# Reading the interface of a minibinder for an SMI1 / KNR4 family protein

The target is an SMI1 / KNR4 family protein from Priestia.

Target sequence: MITWETDEKEVSLETILDVEKAWDVLFPIYFMECVTKYHGGEPSADGFNVGKRECSFYQLLSFNQEKKDYILNVYHDLKCQLVDGIYPFGDDIADNHVCFDYRSNSQRPLIVFINHELAYENPESSIFFVAHSFEEFINGLYEEE

Starting minibinder: MSKKYRVTLTKVNVDNDTLAFEPEKFEFEVELEDGENTVTVEVDGEEKELEFDVYSEGTEAYIQVLNSEYEDEDFTTSFNAKAKLI

In silico complex, binder last:
Amino acid sequence: MITWETDEKEVSLETILDVEKAWDVLFPIYFMECVTKYHGGEPSADGFNVGKRECSFYQLLSFNQEKKDYILNVYHDLKCQLVDGIYPFGDDIADNHVCFDYRSNSQRPLIVFINHELAYENPESSIFFVAHSFEEFINGLYEEE
Amino acid sequence: MSKKYRVTLTKVNVDNDTLAFEPEKFEFEVELEDGENTVTVEVDGEEKELEFDVYSEGTEAYIQVLNSEYEDEDFTTSFNAKAKLI
């Protein structure tokens, strides 16, 4: 079972819905339940795979608009390097992002990894499959020891 | 006791070298019992046996594909399924 550590205060559902409205997407329910309490947080296990490559999840983006890692600020900084329909929700320590991918299903986004260096050169080639859903992604996180 | 469901199966096929991927969706109707079911589906012109673990609750079903990932030398393929009672 994943537990979260965060320095952020809980946010209202209204705060999360404002981001939904700004992006014109529907967030997965499990994600909304998670981030109301744990936005900006680090998970107790952080390992995930892109193909055979082992990667590490660092943290959920913040829903606090005062923060530099506020989710809309991060999207604003990345959007020229992202394909339409892809929105960040977390990162690693190397400026790569884990994102929702709504291109194939507006109600049930896939989870993808965006390689920062490749996205700079060609956004289409930077997108790598991780999981079929946010719940699957979180439940699949493993300890890297 | 079996019930009839409309299943939406999502397949993601990942190239093992480039990691490029393609999602596809398939819909079909099938009779499933609560618990484990083996269902033959046609994917890309080939028949595949998928194992569905089903838990029904009212008009909804929770479904998991137990053998949800396959790998050959060129591709890794994974499946996810959703079911709705009809």

None of these binders has been made or tested, so every structure and binding effect here is a prediction.

## The binder's strands and target R108

Step 1 makes three swaps in the starting binder: N13T, I63V and K82F. K82 rests against target R108, while N13 and I63 have no steady partner on the target. Do the swaps weaken the interaction?

Result: No, the predicted interaction tightens greatly, and all three carry forward. F82 still meets target R108, the other two make no steady contact, and binder T10 eases off target H132. An aromatic ring plausibly suits arginine better than another positive charge does, though the swaps share the credit.

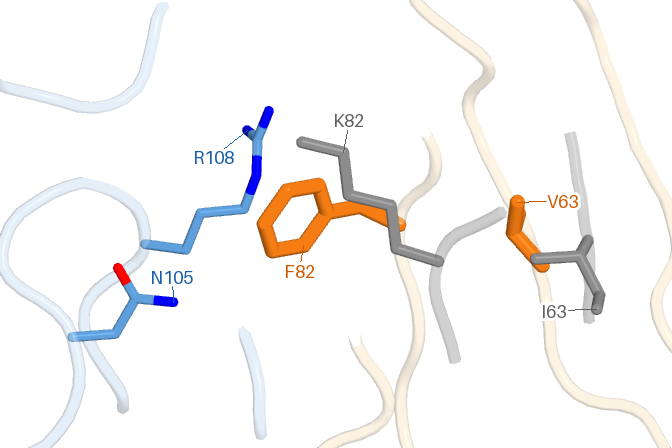
K82F and I63V with target N105 and R108, showing old side chains in gray, new ones in orange and target residues in blue. In every panel, a dashed line is a polar contact in that particular model; some don't hold up in repeat predictions, and the text doesn't count them.

Step 2 tries L19Q, E60Y and E71H, working as always from the best design so far. Binder L19 leans on target F128, E60 grazes target R108, and E71 forms a salt bridge with target K52. Would you expect the binder's hold to loosen?

Result: Yes, the modelled hold loosens, and the swaps are dropped. Q19 still reaches target F128, but Y60 and H71 find no steady partner. Binder N80 gains a hydrogen bond to target R108. A polar side chain against an aromatic ring may be part of the cost.

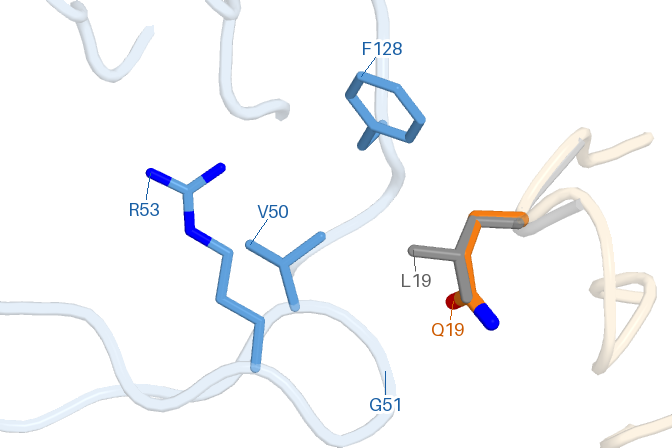
L19Q beside target V50, G51, R53 and F128.

## The hydrophobic strand and neighboring H132

Step 3 combines F21A, F79I and N80D. F21, on the binder's second strand, nestles against target V112, I127, F128 and F129. On the sixth strand, F79 brushes target H132 and N80 rests against it. Does this set improve recognition of the target?

Result: No, predicted recognition worsens. A21 only skims target F129, while I79 and D80 stay by target H132 and D80 adds a salt bridge to target R108. The new charge pair probably cannot repay the lost hydrophobic contact.

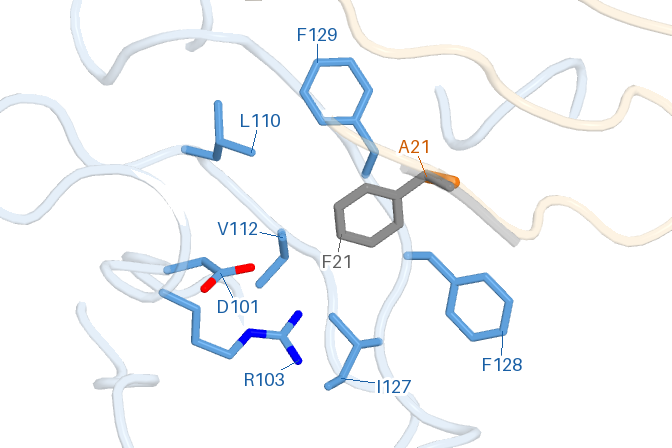
F21A with target V112, I127, F128 and F129.

Step 4 pairs T10Y with F21I. T10, on the binder's first strand, lightly touches target H132, and F21 covers the hydrophobic patch around target F128. Does the pair weaken the interaction?

Result: Yes, the computed interaction is far weaker, and no reliable bound arrangement emerges. Isoleucine may be a poor substitute for a broad, flat ring, although the bulkier Y10 could also contribute.

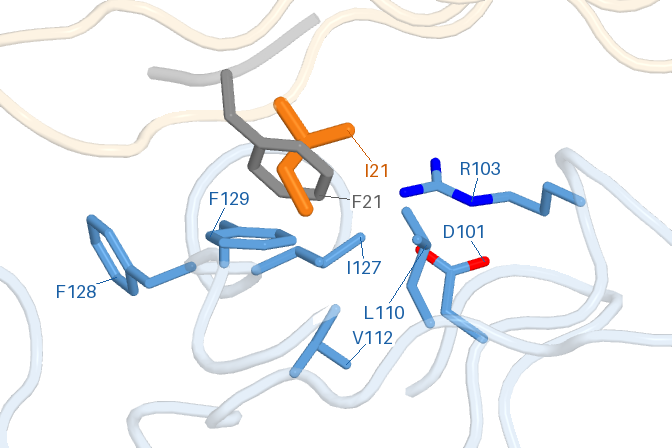
F21I with target V112, I127, F128 and F129.

Step 5 puts F79L and K84Q on the binder's sixth strand. F79 only grazes target H132, as K84 does target Q107. Would you expect these swaps to loosen the hold?

Result: Yes, the predicted hold loosens sharply, and the binder cannot be placed with confidence. Such light contacts do not explain so large a loss. Perhaps F79 supports the binder's own fold.

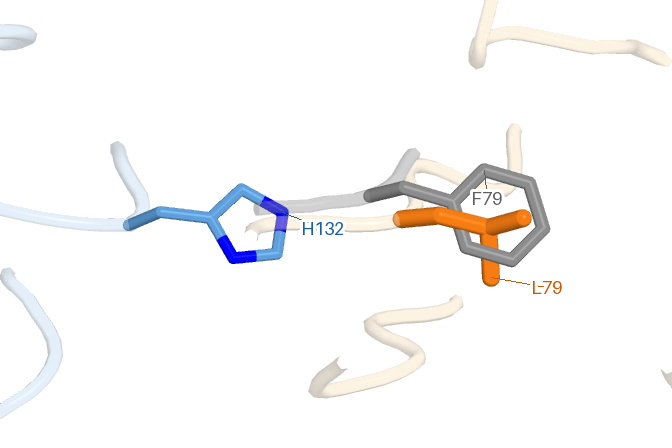
F79L near target H132, with the variant overlaid on the earlier design's pose.

Step 6 brings V12I, T38S and L85E. V12, on the binder's first strand, sits against target L110, F129 and H132, while T38 and L85 make no lasting contact. Does recognition improve?

Result: No, modelled recognition becomes much worse. The binder shifts, and I12 keeps target L110 and F129 but loses H132. S38 and E85 still have no steady partner. The extra carbon at position 12 may crowd a close fit, or the other swaps may disturb the fold.

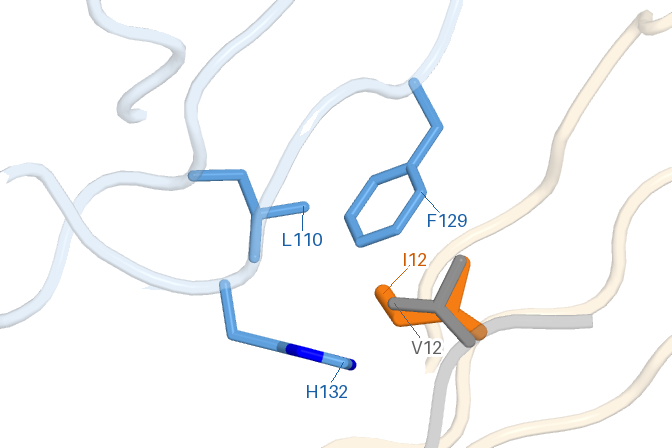
V12I with target L110, F129 and H132.

Step 7 tests V14S and E71D. Binder V14 lies against target F129, and E71 reaches from a loop to pair with target K52. Do these swaps weaken the interaction?

Result: Yes, the predicted interaction weakens severely, leaving no trustworthy complex to inspect. Serine likely gives up useful hydrophobic contact with target F129, but its effect cannot be separated from that of the shorter acid.

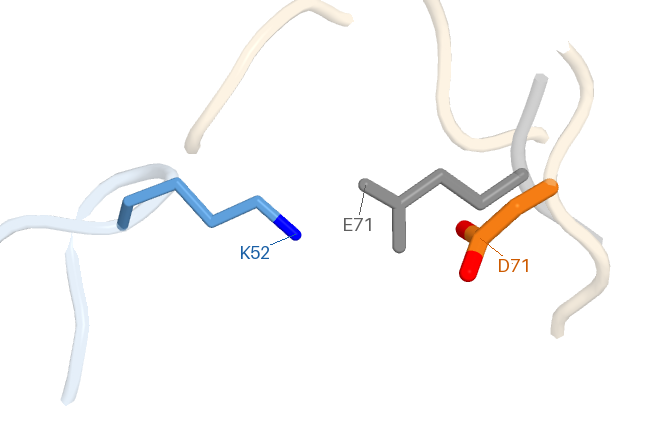
E71D and target K52, with the variant superimposed on the earlier design's pose.

Step 8 makes a single swap, F21Q, replacing the binder ring that meets target V112, I127, F128 and F129. Would you expect the hold to loosen?

Result: Yes, the computed hold is far looser, with no dependable binding position. Here the loss belongs to one swap. Glutamine's polar amide is presumably a poor match for this greasy surface.

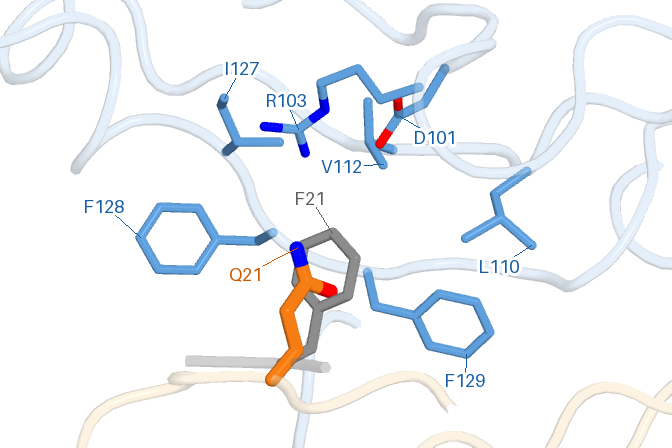
F21Q placed on the earlier design's pose, with target V112, I127, F128 and F129.

Step 9 joins T10N and L19Y. Binder T10 skims target H132, and L19, on the second strand, rests on target F128. Do they confer better recognition?

Result: No, predicted recognition falls steeply, and the binder's placement becomes uncertain. Tyrosine may be too bulky for leucine's spot, and asparagine generally suits a strand less well than threonine does. The step 1 variant remains the best design so far.

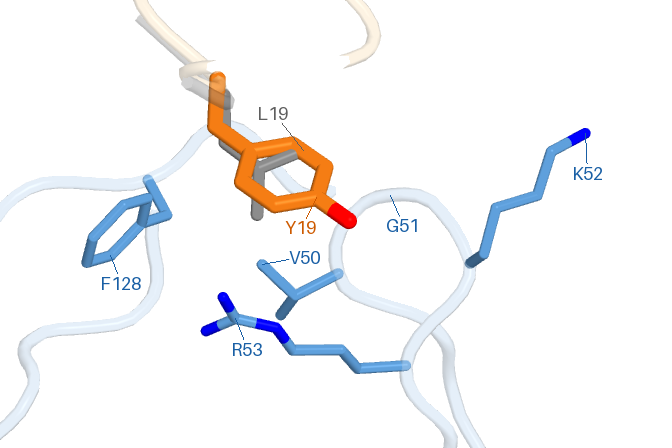
L19Y laid onto the earlier design's pose, near target V50, K52 and F128.

## The target loop from R103 to R108 and its neighbors

Step 10 introduces K25L and F82Y. K25, on the binder's second strand, brushes target S104 and N105, while F82 lies against target R108. Do the swaps weaken the interaction?

Result: No, the modelled interaction tightens, and both are kept. L25 settles against target N105, Y82 stays on target R108, and binder T10 regains target H132. Leucine may fit this loop more snugly while tyrosine preserves the ring contact, but neither swap is tested alone.

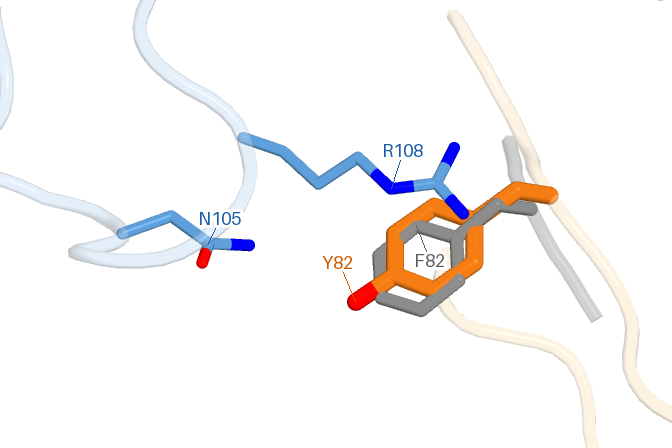
F82Y with target N105 and R108.

Step 11 combines F21D, E71L and F79A. Binder F21 covers the target's hydrophobic patch, E71 pairs with target K52, and F79 grazes target H132. Would you expect a looser hold?

Result: Yes, the predicted hold is much looser, and no convincing complex forms. Burying a charge among nonpolar side chains is costly, which makes D21 a likely contributor among the three.

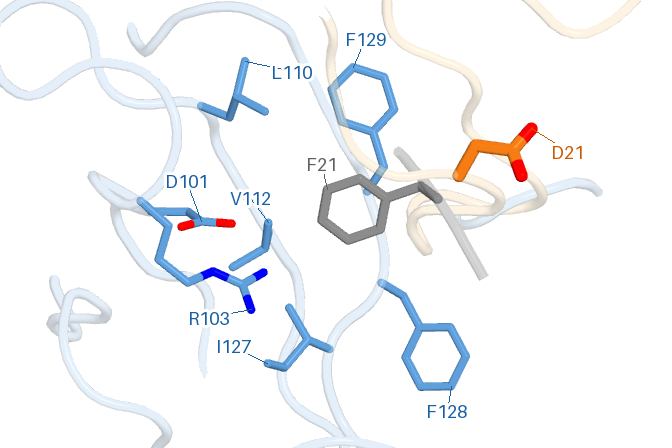
F21D overlaid on the earlier design's pose, with target V112, I127, F128 and F129.

Step 12 tries P23Q and S78Y. Binder P23 tucks against target S104 and L110, and S78 makes a hydrogen bond to target H132. Does this pair improve recognition?

Result: No, computed recognition is far worse, and the bound geometry is too uncertain to read. Tyrosine may not fit where the small serine makes its bond, though losing proline could matter too.

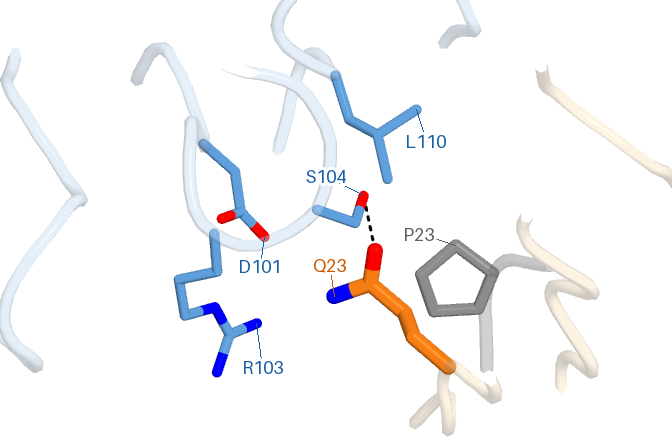
P23Q with target D101, R103, S104 and L110.

## The sixth strand and the surrounding rim

Step 13 makes only N80G, removing a side chain on the binder's sixth strand that rests against target H132. Does that weaken the interaction?

Result: No, the predicted interaction tightens, and G80 carries forward. Its backbone now forms a hydrogen bond with target H132, while binder T10 loses its close contact there. Removing the side chain probably lets the histidine approach the main chain.

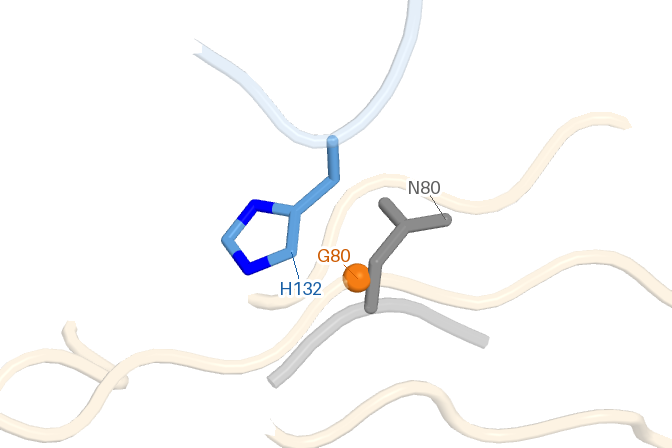
N80G beside target H132.

Step 14 brings V14L, S78N and F79L. Binder V14 contacts target F129, S78 hydrogen-bonds to target H132, and F79 skims the same histidine. Would you expect the hold to loosen?

Result: Yes, the modelled hold loosens greatly. All three positions keep their partners, and N78 also reaches target F129, but the binder shifts. Binder D17 gains target V50 and a backbone bond to target F129, and T10 regains target H132. Meanwhile binder V12, L19 and F21 lose target L110, F128 and V112, respectively. The larger residues at 14 and 78 may push the binder out of its hydrophobic fit.

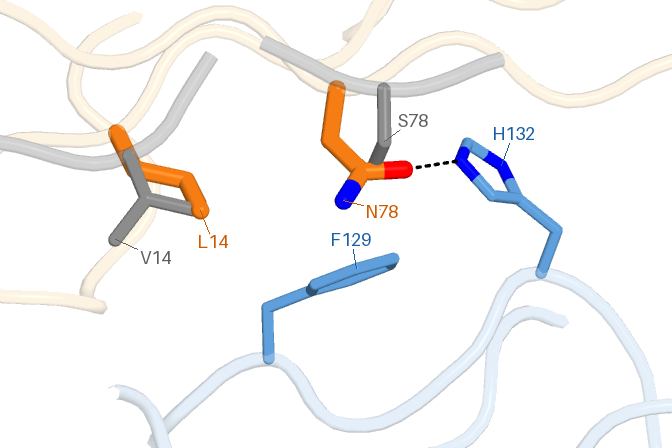
S78N and V14L with target F129 and H132.

Step 15 tests P23Y, Y62H and E71A. Binder P23 sits against target S104 and L110, Y62 on the fifth strand brushes target I29 and E135, and E71 pairs with target K52. Does recognition improve?

Result: No, predicted recognition is about the same, and the swaps are not kept. Y23 lies against target R103 and S104, hydrogen-bonding to the R103 backbone, and H62 meets target Y30. Binder Y82 and the V63 backbone gain hydrogen bonds to target Q107 and R108, respectively. A71 loses the salt bridge, which suggests that it is either minor or offset by these gains.

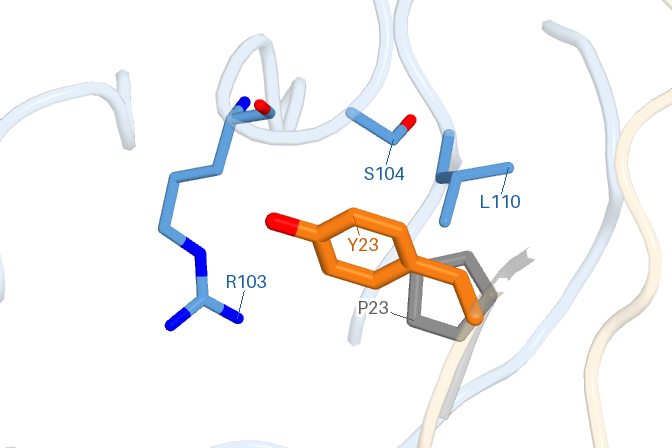
P23Y with target R103, S104 and L110.

Step 16 makes E49V, Y62N and Y82F. Binder E49 has no steady partner, Y62 grazes target I29 and E135, and Y82 rests on target R108 while hydrogen-bonding to target N105. Do the swaps weaken the interaction?

Result: No, the computed interaction is essentially unaffected, and the best design so far stands. F82 keeps target R108 but loses the hydrogen bond, N62 gains one to that arginine, and V49 makes no steady contact. The ring at 82 seems to matter more than its hydroxyl, although N62 could be compensating.

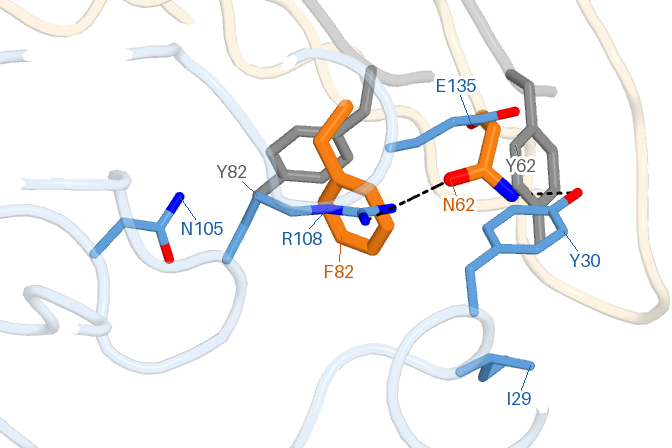
Y82F and Y62N with target I29, Y30, N105, R108 and E135.

Step 17 pairs T10M with F79Q. Binder T10 lightly touches target L110 and H132, and F79 also brushes that histidine. Would you expect this to loosen the hold?

Result: Yes, the predicted hold loosens. M10 presses against target H132 and Q79 still only grazes it, while binder K84 loses a hydrogen bond to target Q107. Replacing F79 may unsettle the sixth strand, though methionine could share the blame.

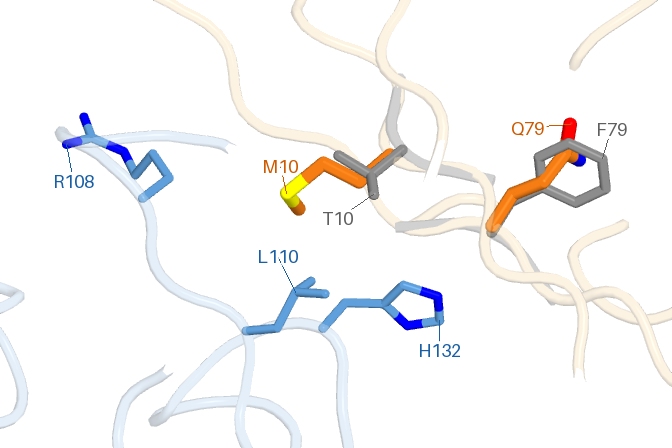
T10M and F79Q with target R108, L110 and H132.

## The whole interface

The best design overall comes from step 13 and carries N13T, K25L, I63V, N80G and K82Y. It is predicted to bind far better than the start, with a confidently modelled interface.

Its sequence: MSKKYRVTLTKVTVDNDTLAFEPELFEFEVELEDGENTVTVEVDGEEKELEFDVYSEGTEAYVQVLNSEYEDEDFTTSFGAYAKLI

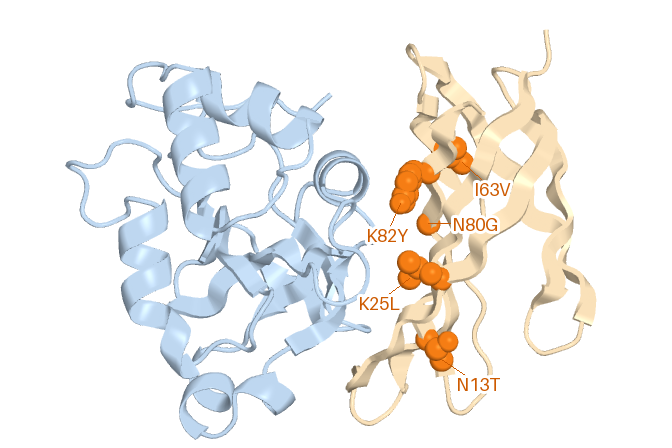
The whole final complex, with the target in pale blue, the binder in pale orange and side chains that differ from the start as orange spheres.

The predictions favor a closely fitted hydrophobic center. Binder F21 covers target V112, I127, F128 and F129, supported by compact valines at 12 and 14 and leucine at 19. Beside target H132 they favor small binder residues, with serine at 78 and glycine at 80 each making a hydrogen bond.

Along the target loop, the favored designs place an aromatic ring at binder position 82 against target R108, and leucine at 25 against target S104 and N105. Binder E60 and K84 add polar contacts to target R108 and Q107. Positions 23 and 62 and the E71 salt bridge look more negotiable, at least in some combinations.

The predictions argue most clearly against replacing F21. Judging from combined swaps, they also favor avoiding extra bulk at binder positions 12, 14, 19 and 78, keeping 14 and 19 nonpolar, and retaining F79, since every variant that replaces it fares worse despite its slight contact with the target.